The target is a DNA-binding MarR family transcriptional regulator from Sphingomonadales.

Target sequence: MSDASLSGWMRALVGYVRSGEPDLTNRQMALLMIVYLTPGPHTVRGLARVLGVSKPVVTRALNTLGALGYLRRERDQDDRRNVFVVRTSSGADFLEGFKRNIRGSERGGDRDPDRRPALGQLAHAHR

Starting nanobody sequence: QVQLQESGGGLVQAGGSLRLSCVASGRSISDDVSVWFRQAPGKERKFVAAILGRHTNYAESVKGRFTISRDNAKNTVHLQMNSLKPEDTAVYYCHSDDRYSDEEYWGKGTQVTVSS

Folding the sequences together gives this model.
């Protein structure tokens, strides 16, 4: 992994922390992104497989994300034993904000590194 | 030993107000997702409201009438319930989700009864 790629990731994370959005755990963020960025249907079992964690771990993360309004669970009309994880407008809005944050970090990374402001200068600007 | 204790429930007439409190002891809940649930007799427990930092979320049936808030200095979560309706009658439960230990905590519940 190049240092430029890791620096881009750092800038996206710093931007997220500064955004004032809810501070999700890495597990919660990964689960949210899988639901919004990959095709469905999404189930507890499927998400557990993708994340490499147990179903109770997925269920707990879904409960928290659901309480925050970022996901919903719906019963399958054709087979009520099936429960699908579905997207919400609030979750989409959250990820749009995160996506804009990534774009900002990519533009900063595309500029001439010798002309980027130092982190110290940014800290002083925010005093 | 972590405990959540709800208070502020009771009997109130329709159109009235109540303020529920959930006091946590044994650990700080300031970084937790705090949630109020309610359960009417014979029904499943339902989400009411949640708070994490400044972010709040409400069930559609309570938006504009209920307000969740947190007082971190007192380690307390509140639910201000205005314009109460008979369908708000339920046992209200406080829930807190420890992001660091995968542990969750529940209160014993407080009864809210709204008469017409």

All structures and binding effects described here are computed predictions, not laboratory measurements.

The first variant puts tryptophan in place of His55 in the binder's CDR2 loop (numbering runs sequentially along each chain). The histidine rests against the target's Pro22, Leu68 and Tyr70 and hydrogen-bonds to the Leu68 backbone. The predicted consequence for complex formation is a loss. No reliable binding pose emerges, perhaps because the larger ring is hard to accommodate in this arrangement. The starting design remains the reference, the best design so far.

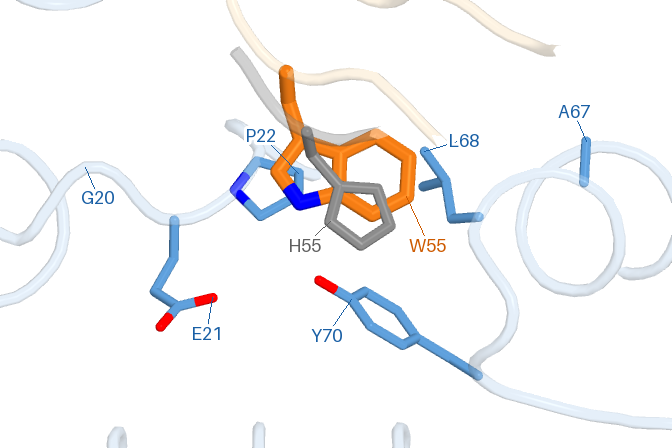
Tryptophan (orange) in place of the binder's His55 (gray), with target residues in blue, including Pro22, Leu68 and Tyr70. In every panel, a dashed line is a polar contact in that particular model; the text follows the consensus of the predictions, so the two can differ.

Next comes isoleucine in place of His55, at the same patch of target Pro22, Leu68 and Tyr70. With this substitution, predicted binding weakens sharply, and the binder cannot be placed with confidence. Isoleucine has neither a flat ring nor a side chain that can hydrogen-bond, which suggests that hydrophobicity alone is not enough here.

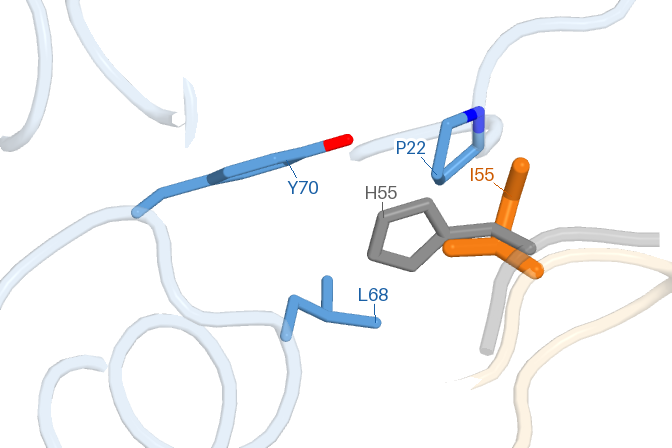
Isoleucine in place of the binder's His55, beside target Pro22, Leu68 and Tyr70.

In the binder's CDR3, arginine goes in place of Asp98, which only grazes the target's Arg60. If this arginine is introduced, binding is expected to weaken. The resulting pose is uncertain, but turning a negative charge into a positive one near Arg60 could create repulsion.

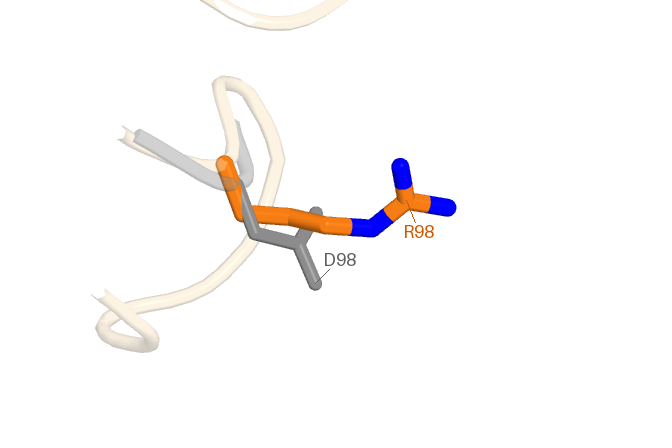
Arginine in place of the binder's Asp98, with no target residue close enough to be drawn.

One position earlier, valine goes in place of the binder's Asp97, which forms a salt bridge with target Arg60 and a hydrogen bond with Thr64. This variant is predicted to leave the nanobody better able to bind.

The valine makes only glancing contact with Thr64, and the backbones of binder Asp102 and Glu103 lose their hydrogen bonds to Arg60, while binder His55 gains one to target Tyr70. These contacts do not readily explain the gain. One possibility is that the aspartate pays more to shed its surrounding water than its polar bonds return. The Val97 design becomes the reference.

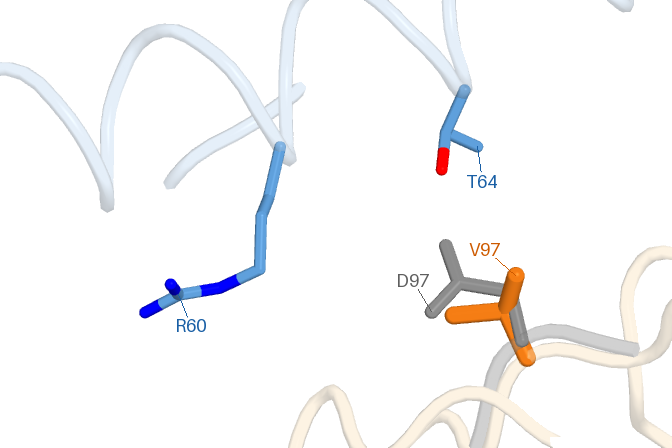
Valine in place of the binder's Asp97, with target Arg60 and Thr64.

Back in CDR2, aspartate goes in place of the binder's Asn57, which hydrogen-bonds to the backbone of target Ala67 and leans on Leu68. For this variant, modelled binding deteriorates badly, leaving no dependable pose. The two side chains are almost the same shape, but only asparagine can donate a hydrogen bond, and a negative charge would probably sit poorly beside backbone carbonyl oxygens.

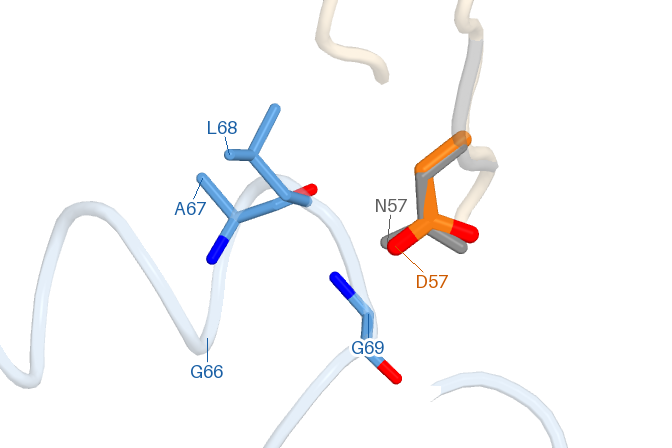
Aspartate in place of the binder's Asn57, laid onto the reference pose beside target Gly66, Ala67, Leu68 and Gly69.

Another variant has isoleucine in place of the binder's Leu52, a CDR2 residue in contact with target Pro22 and Leu68. The computed effect on complex formation is a large loss, and no convincing complex is found. Isoleucine branches closer to the backbone than leucine does, which may spoil the fit against those target residues in this pose.

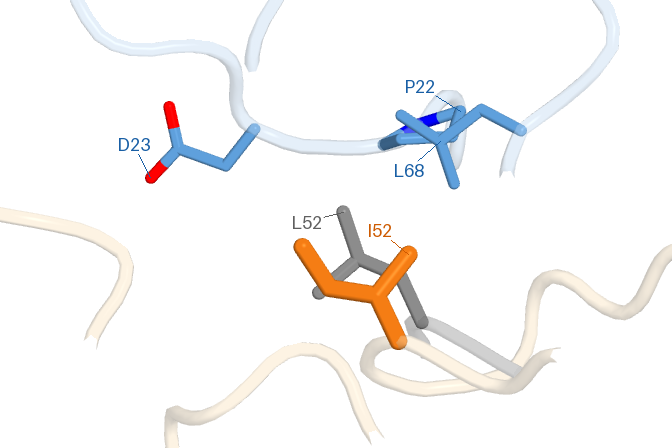
Isoleucine in place of the binder's Leu52, near target Pro22, Asp23 and Leu68.

Tryptophan in place of His55 now returns, in a binder carrying Val97. Here the histidine touches target Pro22, Leu68 and Tyr70, with hydrogen bonds to Tyr70 and the Leu68 backbone. With tryptophan, predicted binding improves.

The new ring lies against the same residues without those hydrogen bonds, and the nanobody shifts on the target. Binder Val33 picks up contacts with target Ala67 and Leu68, and the framework residue Phe47 moves from Ala67 to Leu68. Meanwhile, binder Ala50 lets go of Ala67, and binder Leu52 of Leu68. Since this substitution was unfavorable with Asp97, its value depends on position 97. Valine may free the binder to settle where the broad ring fits. The reference now carries Val97 and Trp55.

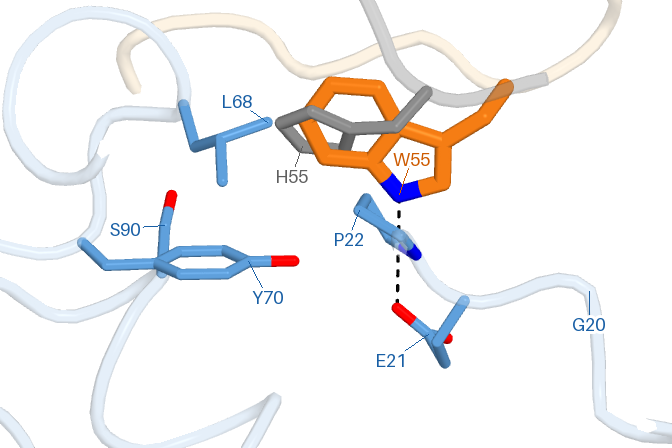
Tryptophan in place of His55 in the Val97 binder, with target residues including Glu21, Pro22, Leu68 and Tyr70.

The next substitution is asparagine in place of the binder's Asp98, which now just brushes target Thr64. If it is introduced, binding is expected to stay about the same. Asparagine keeps the same marginal contact, so the negative charge seems to contribute little in this pose. The reference keeps Asp98.

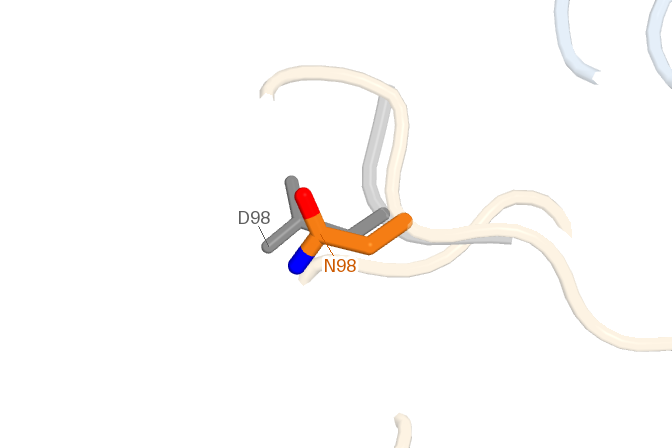
Asparagine in place of the binder's Asp98, with no target residue near enough to show.

Further along CDR3, tyrosine goes in place of the binder's Asp102. The aspartate hydrogen-bonds to target Gln28 and Thr64, lies against Arg60, and uses its backbone to bond with Asn63. The tyrosine variant is predicted to be far less able to bind. It has no trustworthy pose to inspect, but a bulky ring may simply not fit among these neighbors.

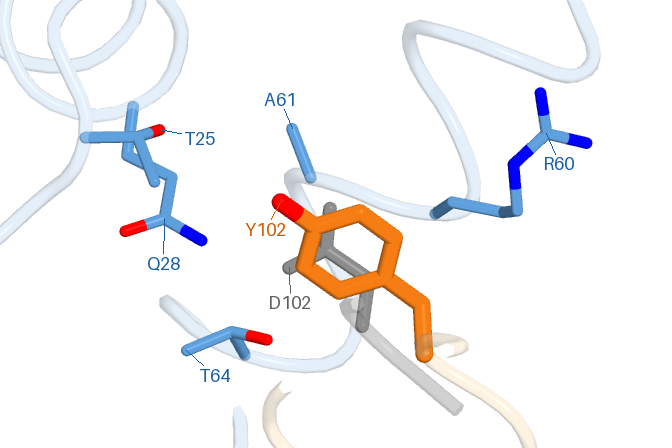
Tyrosine in place of the binder's Asp102, with target Thr25, Gln28, Arg60, Ala61 and Thr64.

Tryptophan is then tried in place of the binder's Asn57, which in the current reference hydrogen-bonds to target Ser90 and the Leu68 backbone. For this variant, computed binding falls steeply, and the binder's position is left unresolved. The large ring probably cannot reproduce the hydrogen bonds of a small amide. Together with the aspartate result, this points to a site that needs a compact, neutral, polar side chain.

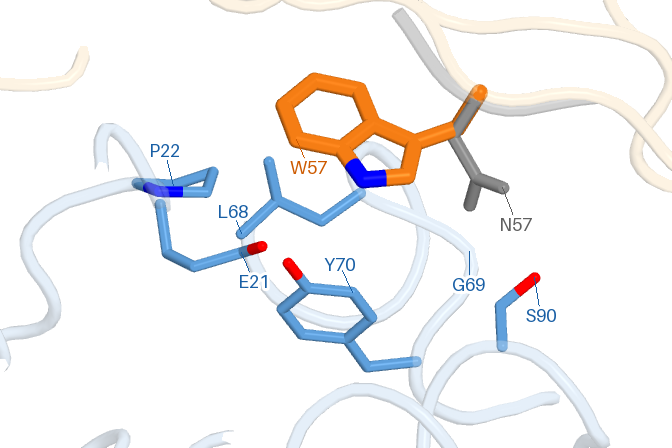
Tryptophan in place of the binder's Asn57, laid onto the reference pose with target residues including Leu68, Gly69, Tyr70 and Ser90.

Isoleucine goes in place of the binder's Trp55, whose ring covers target Pro22, Leu68 and Tyr70. The predicted result for complex formation is a heavy loss, with no well-defined pose. Isoleucine has now fared poorly against both histidine and tryptophan, so this patch appears to prefer a flat aromatic face, a common partner for proline and tyrosine rings.

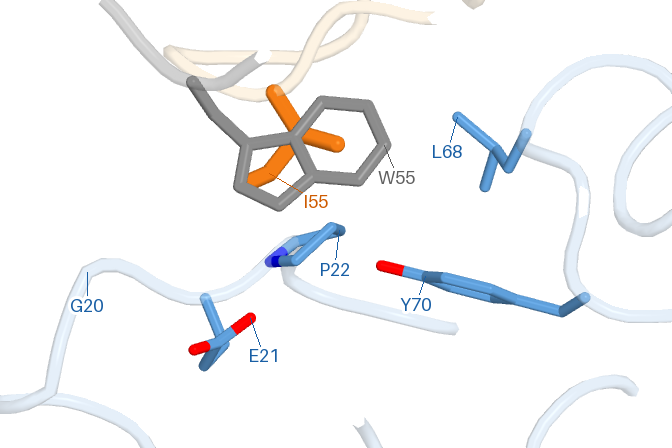
Isoleucine in place of the binder's Trp55, with target Gly20, Glu21, Pro22, Leu68 and Tyr70.

Leucine in place of the binder's Asp102 changes the residue that meets target Gln28, Arg60, Asn63 and Thor64. With leucine, modelled binding weakens greatly, and the new contacts cannot be read with any certainty. Leucine branches much as aspartate does, but it is larger and nonpolar, so it may crowd these polar neighbors while offering them no side-chain hydrogen bonds.

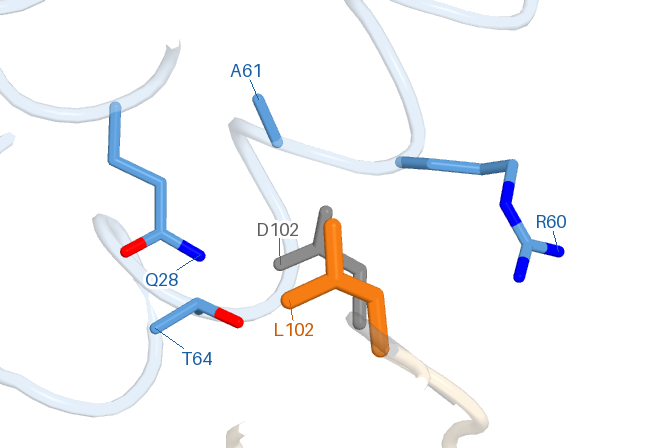
Leucine in place of the binder's Asp102, laid onto the reference pose beside target Gln28, Arg60, Ala61 and Thr64.

In CDR2, glutamate goes in place of the binder's Leu52, which now rests only on target Pro22. If glutamate is introduced, binding is predicted to weaken. The new side chain hardly reaches Pro22, and an added contact between binder Asp102 and target Ala61 does not make up the difference. A charged group is likely a poor substitute for a hydrocarbon against the proline ring.

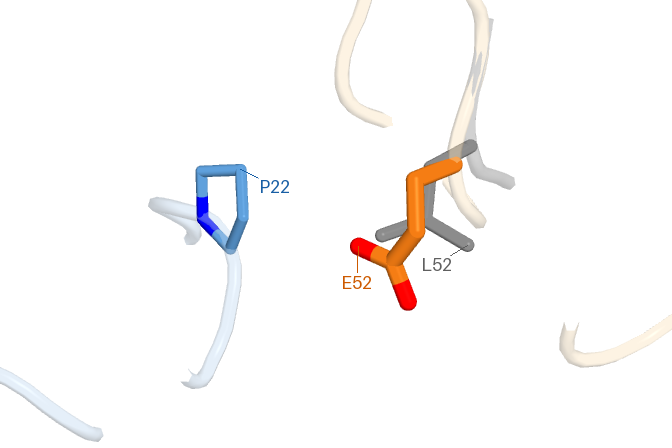
Glutamate in place of the binder's Leu52, beside target Pro22.

Isoleucine in place of the binder's Leu52 also comes around again, this time with the leucine touching target Pro22 alone. The variant is expected to leave the nanobody about as able to bind as before. Isoleucine preserves the Pro22 contact. Its exact shape may matter less now that position 52 no longer has to fit target Leu68 as well, which would account for the contrast with the earlier large loss. Leu52 stays in the reference.

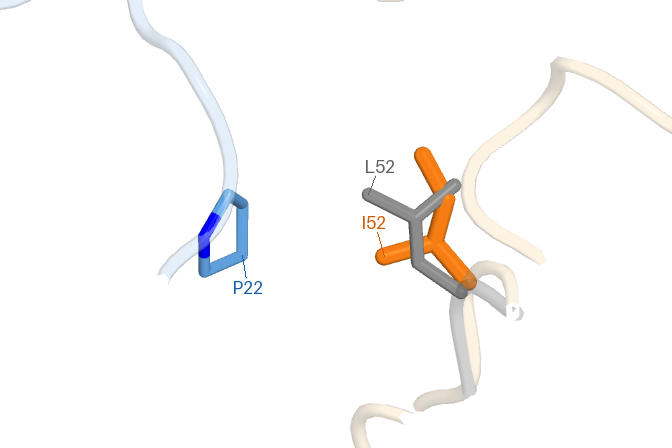
Isoleucine in place of Leu52 in the binder carrying Trp55 and Val97, beside target Pro22.

Glycine in place of the binder's Asp102 removes the side chain from a residue that bonds to target Gln28 and Thr64, touches Arg60, and holds Asn63 through its backbone. For this variant, predicted binding improves.

Glycine keeps the backbone hydrogen bond to Asn63, and the backbone of binder Arg99 gains one to target Thr64. The aspartate's side-chain bonds are evidently dispensable, so tyrosine and leucine more likely suffered from their bulk. Glycine's small size and flexibility may let the loop bring its own backbone up to the target helix. Gly102 joins the reference.

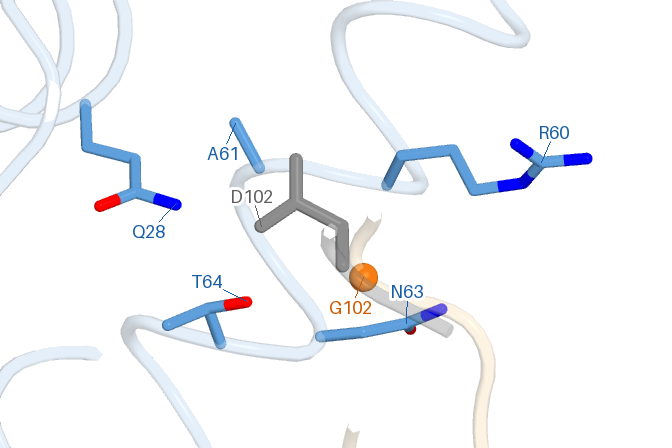
Glycine in place of the binder's Asp102, with target Gln28, Arg60, Ala61, Asn63 and Thr64.

Histidine is tried in place of the binder's Val97, which by now nestles against Asn63, Thr64 and Ala67 on the target helix. The computed consequence for complex formation is a large loss, and no credible pose is found. Valine has outperformed both aspartate and histidine, suggesting that this spot suits a small nonpolar side chain.

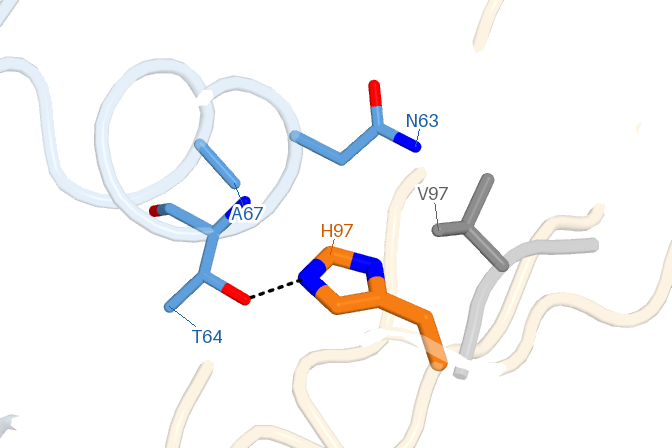
Histidine in place of the binder's Val97, with target Asn63, Thr64 and Ala67.

Elsewhere in CDR3, isoleucine goes in place of the binder's Glu104, which lies against target Asn63. With isoleucine, predicted binding holds roughly steady. The Asn63 contact persists, so it apparently does not depend on a charge. The reference retains Glu104.

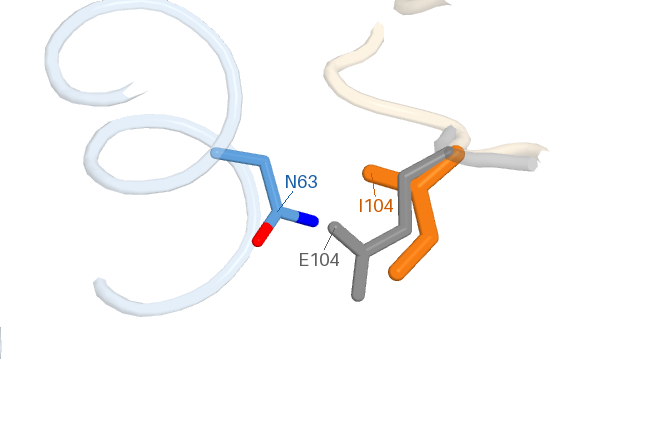
Isoleucine in place of the binder's Glu104, beside target Asn63.

The best design overall has tryptophan in place of His55, valine in place of Asp97 and glycine in place of Asp102. It is predicted to bind far better than the starting nanobody, and its interface is modelled with confidence.

Final nanobody sequence: QVQLQESGGGLVQAGGSLRLSCVASGRSISDDVSVWFRQAPGKERKFVAAILGRWTNYAESVKGRFTISRDNAKNTVHLQMNSLKPEDTAVYYCHSVDRYSGEEYWGKGTQVTVSS

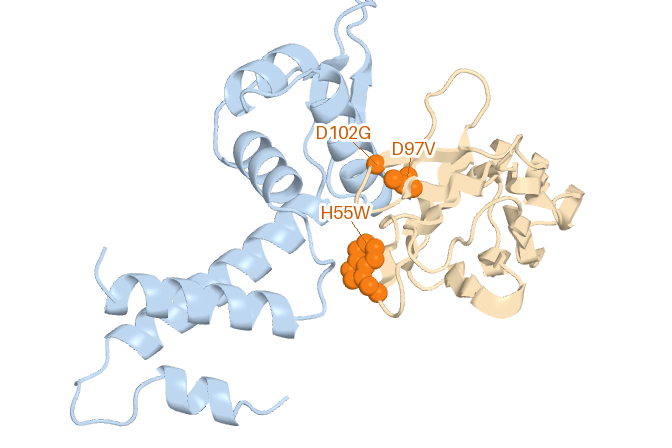
The final complex, with the target in pale blue, the binder in pale orange, and the substituted positions Trp55, Val97 and Gly102 as orange spheres.

Against this target, the predictions favor a binder that covers the patch formed by Pro22, Leu68 and Tyr70 with an aromatic residue at position 55. Tryptophan, which in the final design also hydrogen-bonds to target Glu21, does best there, but only once Val97 is present. Binder position 52 favors a nonpolar partner for Pro22, with leucine the safer choice across poses. Position 57 favors asparagine, which bonds to target Ser90 and the Leu68 backbone. The binder's Val33, Val35 and Phe47 add nonpolar contacts along target Ala67 to Gly69, though none of them was varied.

Along the target helix bearing Asn63, Thor64 and Ala67, the predictions favor small CDR3 residues: valine at 97 for close packing and glycine at 102, with the backbones of binder Arg99 and Gly102 supplying hydrogen bonds to target Gln28, Thr64 and Asn63. Binder positions 98 and 104 appear more forgiving, accepting asparagine and isoleucine respectively.

The binder changes they disfavor are isoleucine at 55, a negative charge at 52 or 57, a positive charge at 98, aspartate or histidine at 97, and bulky side chains at 57 or 102. Some of these preferences may depend on the pose, since the substitutions at 52 and 55 show that the same change can score differently once another part of the interface has moved.